Scientist: How does a small protein grip a site where exposed leucine, phenylalanine and isoleucine lie among charged glutamates and arginines? That is the problem posed by a DUF2218 domain-containing protein from Cyanophyceae.

The target sequence is: MTESIALEARFAQEILDRFTARQSPPLQHALKACRRVHYDAQTGSIVLECPNRLLLKVIESLRSDLEAIAAPAQLHVVMAGKGRCYW

The starting minibinder, 90 residues long, is: SEAAVERLIKRLVAKAAKKASPKTAKARALFVRYALKMFRIGDYSVKEFIERLLEIIKPEIKEVKKKNKALYRFYKKLYKLLKKELKKEQ

Backbone model:
């Protein structure tokens, strides 16, 4: 890997934290539950782990904002403990 | 303003890149891109923005120190320039 993976993840985490702080309390709760942010080198993606389908539905309303935060990396949202990619 | 921050970040990155290895070109471009996105989305004062950038760069310097000397030198120069700029905001 020729790029600094840690730097991209550090920026993404900072931006997500700032974005989260501005959201309504229900959205803050959903985003905080999904805040395990990491870089997956195999897919070239920022991965956000979501704990359940109800919170996933809430997170879907923010899809374009979250994709903007992850860019130029792809955004993958996965169900925690399941490994299933929903985006 | 976002335009003023863009000029500032590009200027500081260009200064840090003076005589830098061409190998840092991707990292330099990515830094500018991510920093501007951070400012646009994050609702920062300029002072706060520079403070947060320093906190992002600091651990990266440590991470690349033994792995990539060209990036290490670039990030160290950038860190010093950002600290100098922060003093102007205080």
């Amino acid at each position: 890997m020729t790029e600094s993976i840690a730097l991209e993840a550090r920026f993404a985490q900072e931006i997500l934290d700032r974005f989260t702080a501005r959201q309504s309390p229900p959205l803050q709760h959903a985003l905080k539950a999904c805040r395990r942010v990491h870089y997956d080198a195999q897919t070239g993606s920022i991965v956000l782990e979501c704990p359940n389908r109800l919170l996933l539905k809430v997170i879907e309303s923010l899809r374009s904002d979250l994709e903007a935060i992850a860019a130029p990396a792809q955004l993958h949202v996965v169900m925690a403990g399941k490994g299933r990619c929903y985006w | 303003s976002e335009a003023a921050v863009e000029r500032l970040i590009k200027r500081l990155v260009a200064k840090a890149a003076k005589k830098a290895s061409p190998k840092t070109a991707k990292a330099r471009a990515l830094f500018v891109r991510y920093a501007l996105k951070m400012f646009r989305i994050g609702d920062y004062s300029v002072k706060e923005f520079i403070e947060r950038l320093l906190e992002i760069i600091k651990p990266e310097i440590k991470e690349v120190k033994k792995k990539n000397k060209a990036l290490y030198r670039f990030y160290k120069k950038l860190y010093k320039l950002l600290k100098k700029e922060l003093k102007k905001e205080q």

Colleague: It has to cover the greasy side chains while leaving the charges either partners or water. Every structure and outcome here comes from computational prediction, and none is measured.

Scientist: Take the binder mutations I50L+E55K+Y75F. What do they change?

Colleague: Binder Ile50 and Glu55 have no lasting target contact, and Tyr75 rests on target Leu7. The variant scores level with the start, which remains the running best. The new Phe75 still meets that leucine, so the hydroxyl seems dispensable.

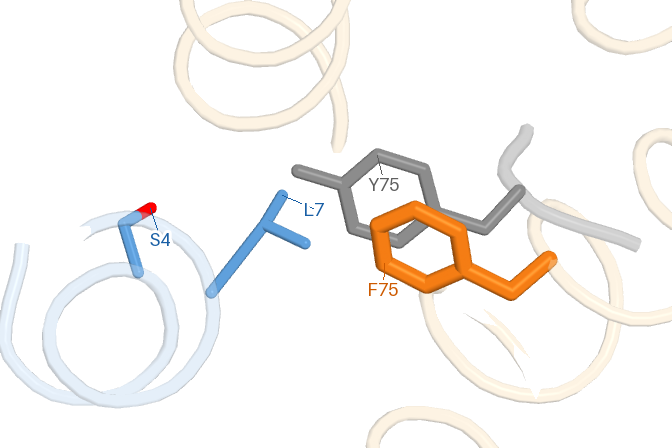
Y75F beside target Ser4 and Leu7, with the old side chain gray, the new one orange and the target's residues blue. Throughout, dashed lines are the polar contacts of just the one model drawn; the description keeps to bonds found in a majority of the models.

Scientist: And M38H+Y44M+E60K?

Colleague: Binder Met38 covers target Phe11, Glu14 and Ile15. Binder Tyr44 hydrogen-bonds to target Glu14 and leans on Arg18, while binder Glu60 forms a salt bridge with target Arg10 and touches Leu7, hydrogen-bonding to its backbone. This scores far below the start. No reliable complex emerges, so lost hydrophobic cover and charge reversal are only possible causes.

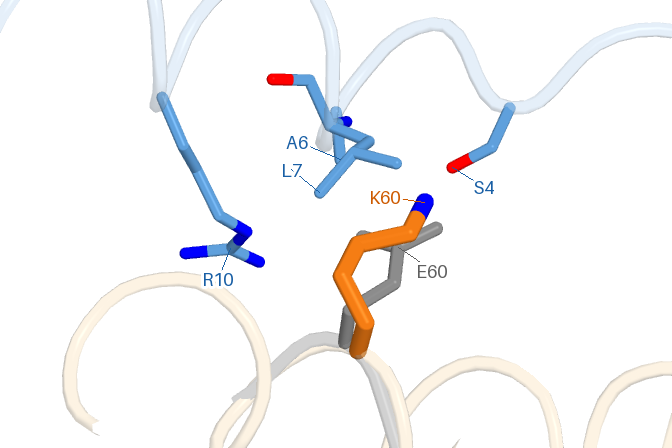
E60K overlaid on the earlier design's pose, near target Leu7 and Arg10.

Scientist: What about A35L+P59W+E60W?

Colleague: Binder Ala35 touches target Phe11, and binder Pro59 and Glu60 both meet target Arg10. The set is predicted to weaken binding greatly. The binder's placement is uncertain. Adjacent tryptophans may be too bulky here, but no single mutation can be blamed.

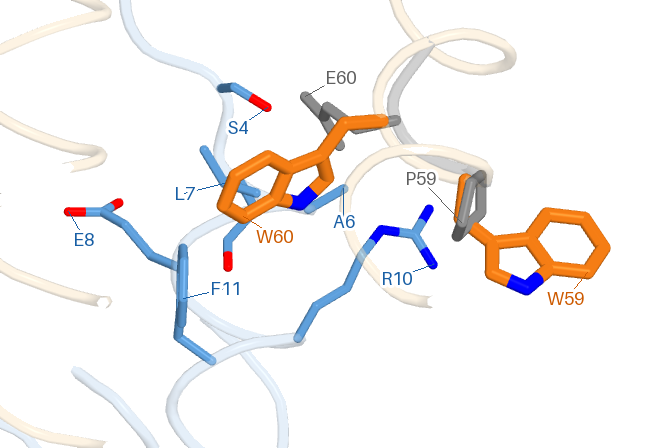
E60W and P59W superimposed on the earlier design's pose, by target Leu7, Arg10 and Phe11.

Scientist: How does A35V+E60R fare?

Colleague: It again replaces the alanine on target Phe11 and the glutamate paired with target Arg10, and it scores below the start. Binder Val35 still touches the phenylalanine, and Arg60 reaches target Leu7, but the salt bridge is gone. Putting a positive charge near an arginine is a plausible cost.

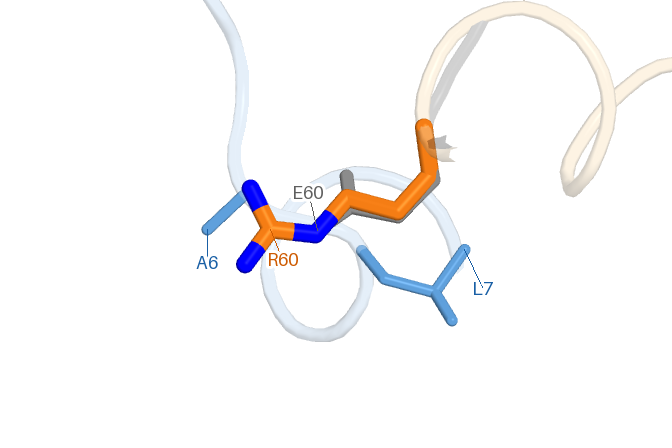
E60R near target Ala6 and Leu7, with the old binder overlaid on the new pose.

Scientist: And F31Q+I56T+E60Y?

Colleague: Binder Phe31 and Ile56 lie against target Phe11, the isoleucine also meets target Glu14, and binder Glu60 supplies the salt bridge. The variant is predicted to bind much more weakly. There is no dependable structure to read, though polar replacements would presumably shield a phenyl ring poorly.

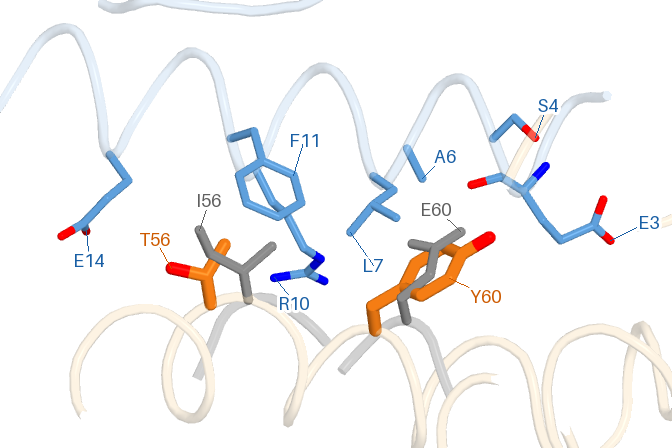
E60Y and I56T with target Leu7, Arg10, Phe11 and Glu14.

Scientist: What happens with Y44H+P59Q+E60D?

Colleague: Binder Tyr44 spans target Glu14 and Arg18, while binder Pro59 and Glu60 adjoin target Arg10. Together these mutations are predicted to be harmful. Binder Gln59 still touches Arg10 of the target, and Asp60 of the binder keeps the salt bridge but loses the backbone hydrogen bond. Binder His44 bonds to target Arg18 instead of Glu14. Geometry may therefore matter as well as charge.

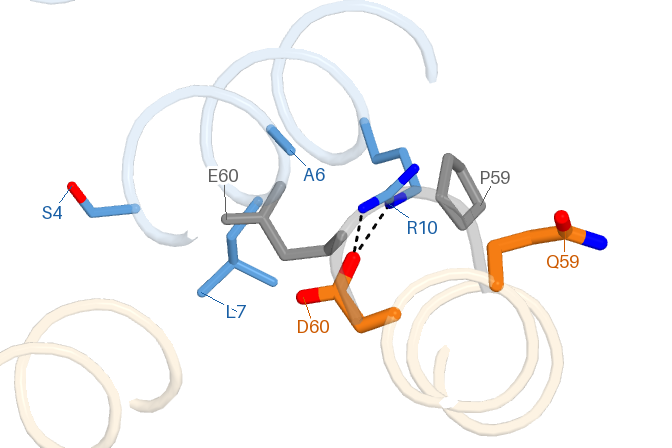
E60D and P59Q next to target Leu7 and Arg10.

Scientist: What about A29E+K37Q?

Colleague: Binder Ala29 has no stable contact. Binder Lys37 lies along target Ile15 and Ile69 and hydrogen-bonds to the target backbone at Ala68, Ile69 and Ala71. This variant scores above the start and becomes the running best, so both mutations carry forward. Binder Gln37 sits against target Ile15 and Tyr39, and binder Tyr34 trades target Pro72 for Tyr39 and Ala41. Binder Glu29 stays out of contact. A neutral residue at 37 may let the helix settle toward the target's strand, although neither mutation is isolated.

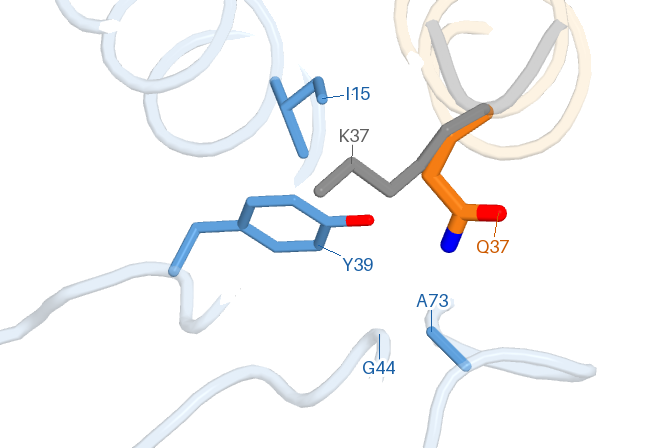
K37Q among target Ile15, Tyr39, Gly44 and Ala73, with the old binder superimposed on the new pose.

Scientist: From there, what does R40L+Y44E do?

Colleague: Binder Arg40 now rests on target Pro72, and binder Tyr44 still spans target Glu14 and Arg18. The pair is predicted to weaken binding. Binder Leu40 keeps the proline contact. Binder Glu44 gains a salt bridge to target Arg18, but that arginine loses its bond to the backbone of binder Gly42, and the bond to target Glu14 goes too. The new charge pair may not repay what it displaces.

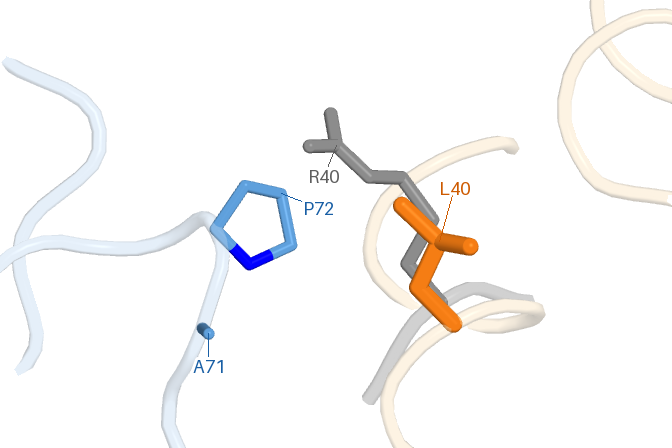
R40L alongside target Ala71 and Pro72.

Scientist: And A27K+A35L+Q37H?

Colleague: Binder Ala27 only grazes target Glu3, Ala35 touches target Phe11, and Gln37 meets target Ile15 and Tyr39. The result scores far above the running best and replaces it, with all three mutations kept. Binder His37 hydrogen-bonds to target Tyr39 and nestles among that residue, Gly44, Pro72 and Ala73. Binder Leu35 lies on target Phe11, Leu30 gains target Ala41 and Gln42, and the binder's Lys27 has no steady partner. A compact polar ring probably suits the pocket, and leucine may cover the phenylalanine more fully. Credit can't be divided, though, and A35L also belonged to the low-scoring tryptophan variant.

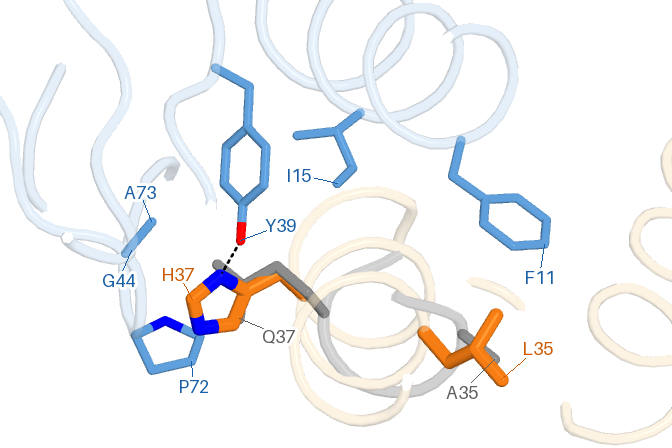
Q37H and A35L with target Phe11, Tyr39, Gly44, Pro72 and Ala73.

Scientist: How about H37N+Y44I+R52H?

Colleague: Binder His37 occupies that pocket, while Tyr44 and Arg52 hold target Glu14 by a hydrogen bond and a salt bridge, respectively. These mutations are predicted to be very harmful. No trustworthy arrangement is found, but disturbing the pocket and both polar partners of the glutamate could account for it.

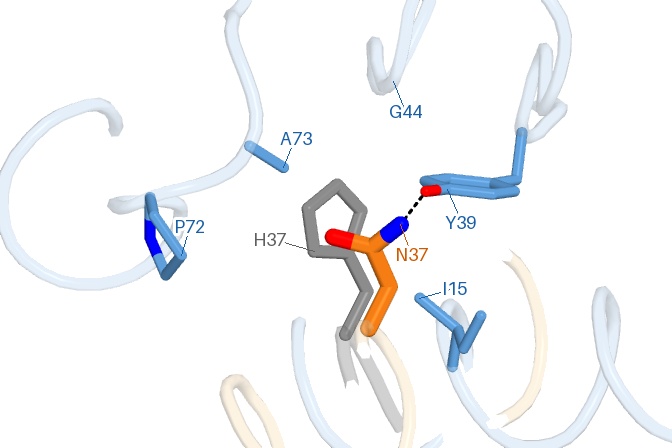
H37N amid target Ile15, Tyr39, Pro72 and Ala73.

Scientist: What of E29K+H37Q+Y75F?

Colleague: Binder Glu29 has no regular contact, His37 bonds to target Tyr39, and Tyr75 touches target Leu7. The variant falls far below the running best. Binder Gln37 keeps the tyrosine bond and adds one to the backbone of target Gly44, yet loses target Pro72, and binder Leu30 leaves target Ala41 and Gln42. Hydrogen bonding alone seems insufficient, though the charge reversal at binder position 29 could contribute.

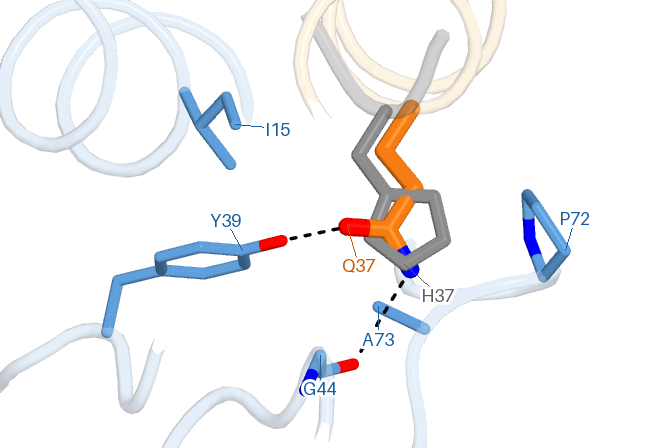
H37Q facing target Tyr39, Gly44, Pro72 and Ala73.

Scientist: And R33K+H37K+E60Q?

Colleague: Binder Arg33 hydrogen-bonds to the backbone of target Ala41 and Gln42. Binder His37 fills the pocket, and Glu60 pairs with target Arg10. Predicted binding is much weaker. Binder Lys33 lets go of the loop, Lys37 retains only target Tyr39, and binder Gln60 stays in place without a salt bridge. Any of those losses could matter.

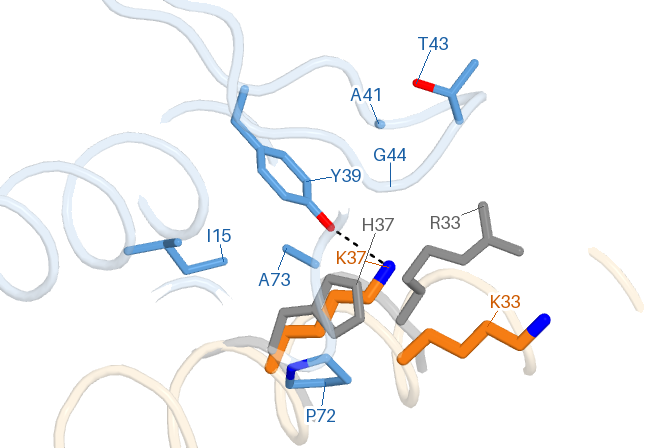
H37K and R33K near target Tyr39, Ala41 and Pro72.

Scientist: What does R33Q+H37F+Y75F give?

Colleague: It replaces the arginine on the target's loop, the pocket histidine and the tyrosine on target Leu7. It scores far below the running best. Binder Gln33 loses the loop, while Phe75 keeps its contact. Binder Phe37 touches target Ile15, Tyr39 and Ala73 but misses Pro72 and cannot form the hydrogen bond. A ring alone may not suffice, though the lost arginine confounds that reading.

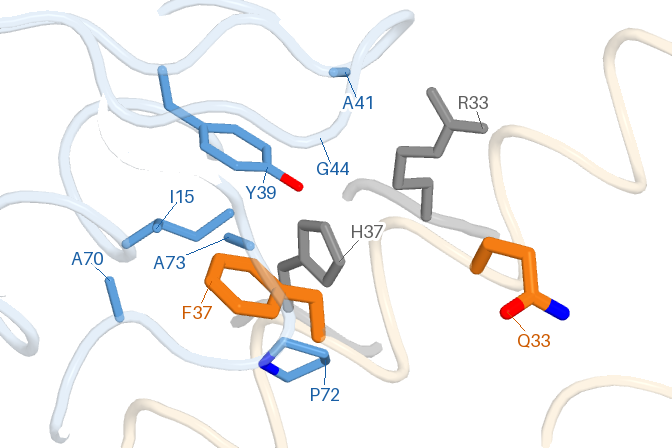
H37F and R33Q beside target Ile15, Tyr39, Ala41 and Ala73.

Scientist: And G42E+L53M?

Colleague: Binder Gly42 ends the second helix with a backbone hydrogen bond to target Arg18, and binder Leu53 touches target Phe11. The pair is predicted to weaken binding sharply. The complex is too uncertain for contacts to explain why. Glycine may permit a turn or a close approach that glutamate cannot.

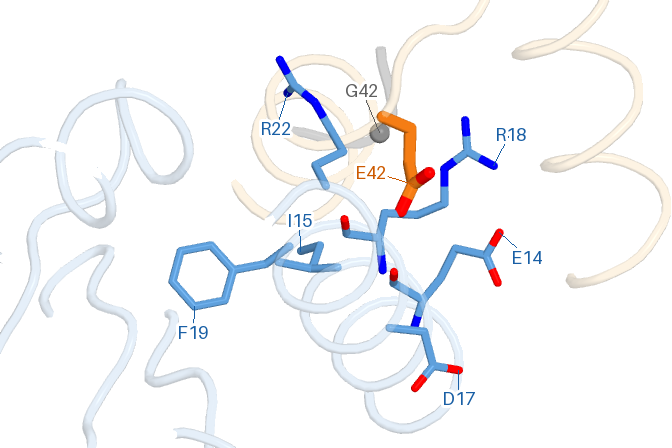
G42E placed on the earlier design's pose, near target Ile15, Arg18, Phe19 and Arg22.

Scientist: What about K26R+F31L+R40M?

Colleague: Binder Lys26 just brushes target Gln42, Phe31 contacts target Leu7 and Phe11, and binder Arg40 rests on target Pro72. The set is predicted to be harmless but no help, so the running best stands. Binder Arg26 hydrogen-bonds to the glutamine, Leu31 keeps only the phenylalanine, and Met40 keeps the proline. Nonpolar contact may be most of what positions 31 and 40 provide.

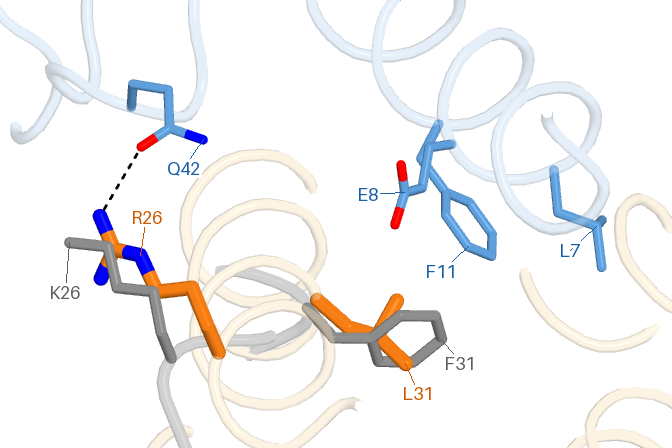
F31L and K26R with target Leu7, Glu8, Phe11 and Gln42.

Scientist: And R33Q+E60G?

Colleague: Binder Arg33 holds the backbone of target Ala41 and Gln42, and binder Glu60 lies against target Ala6, Leu7 and Arg10. This variant is predicted to bind far more weakly. Binder Gln33 bonds only to target Ala41, Gly60 hardly reaches the target, and binder Tyr34 loses target Phe11. Loosening two edges together probably unsettles the middle.

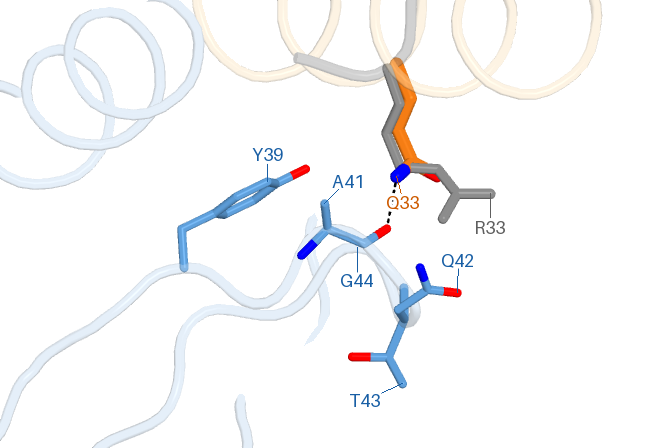
R33Q by target Tyr39, Ala41 and Gln42.

Scientist: Which design is best overall?

Colleague: The one carrying A27K+A29E+A35L+K37H relative to the start. It scores far above the starting design, and its interface is predicted with confidence.

Its sequence is: SEAAVERLIKRLVAKAAKKASPKTAKKRELFVRYLLHMFRIGDYSVKEFIERLLEIIKPEIKEVKKKNKALYRFYKKLYKLLKKELKKEQ

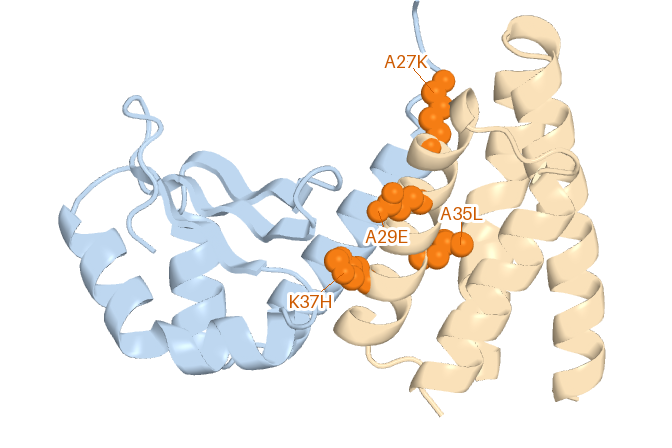
The whole final complex, with the target pale blue, the binder pale orange and the side chains that differ from the start as orange spheres.

Scientist: So what does this target want from a binder?

Colleague: The predictions favor hydrophobic cover for target Phe11, supplied by binder Phe31, Tyr34, Leu35, Met38, Leu53 and Ile56, with Ile41 extending it over target Ile15 and Phe19. At binder position 37 they favor histidine, which combines a hydrogen bond to target Tyr39 with a fit against Gly44, Pro72 and Ala73.

Around that center they favor matched polar groups: binder Glu60 for target Arg10, binder Tyr44 and Arg52 for target Glu14, binder Arg33 for the backbone of target Ala41 and Gln42, and the backbone of binder Gly42 for target Arg18. The binder appears to tolerate leucine at 31, methionine at 40 and, at least in the starting design, phenylalanine at 75.

The predictions argue against polar replacements around target Phe11 and against giving up binder Arg33, His37, Gly42, Tyr44 or Glu60. Every variant that does so scores lower, although each carries other mutations too, so each residue's importance remains an inference.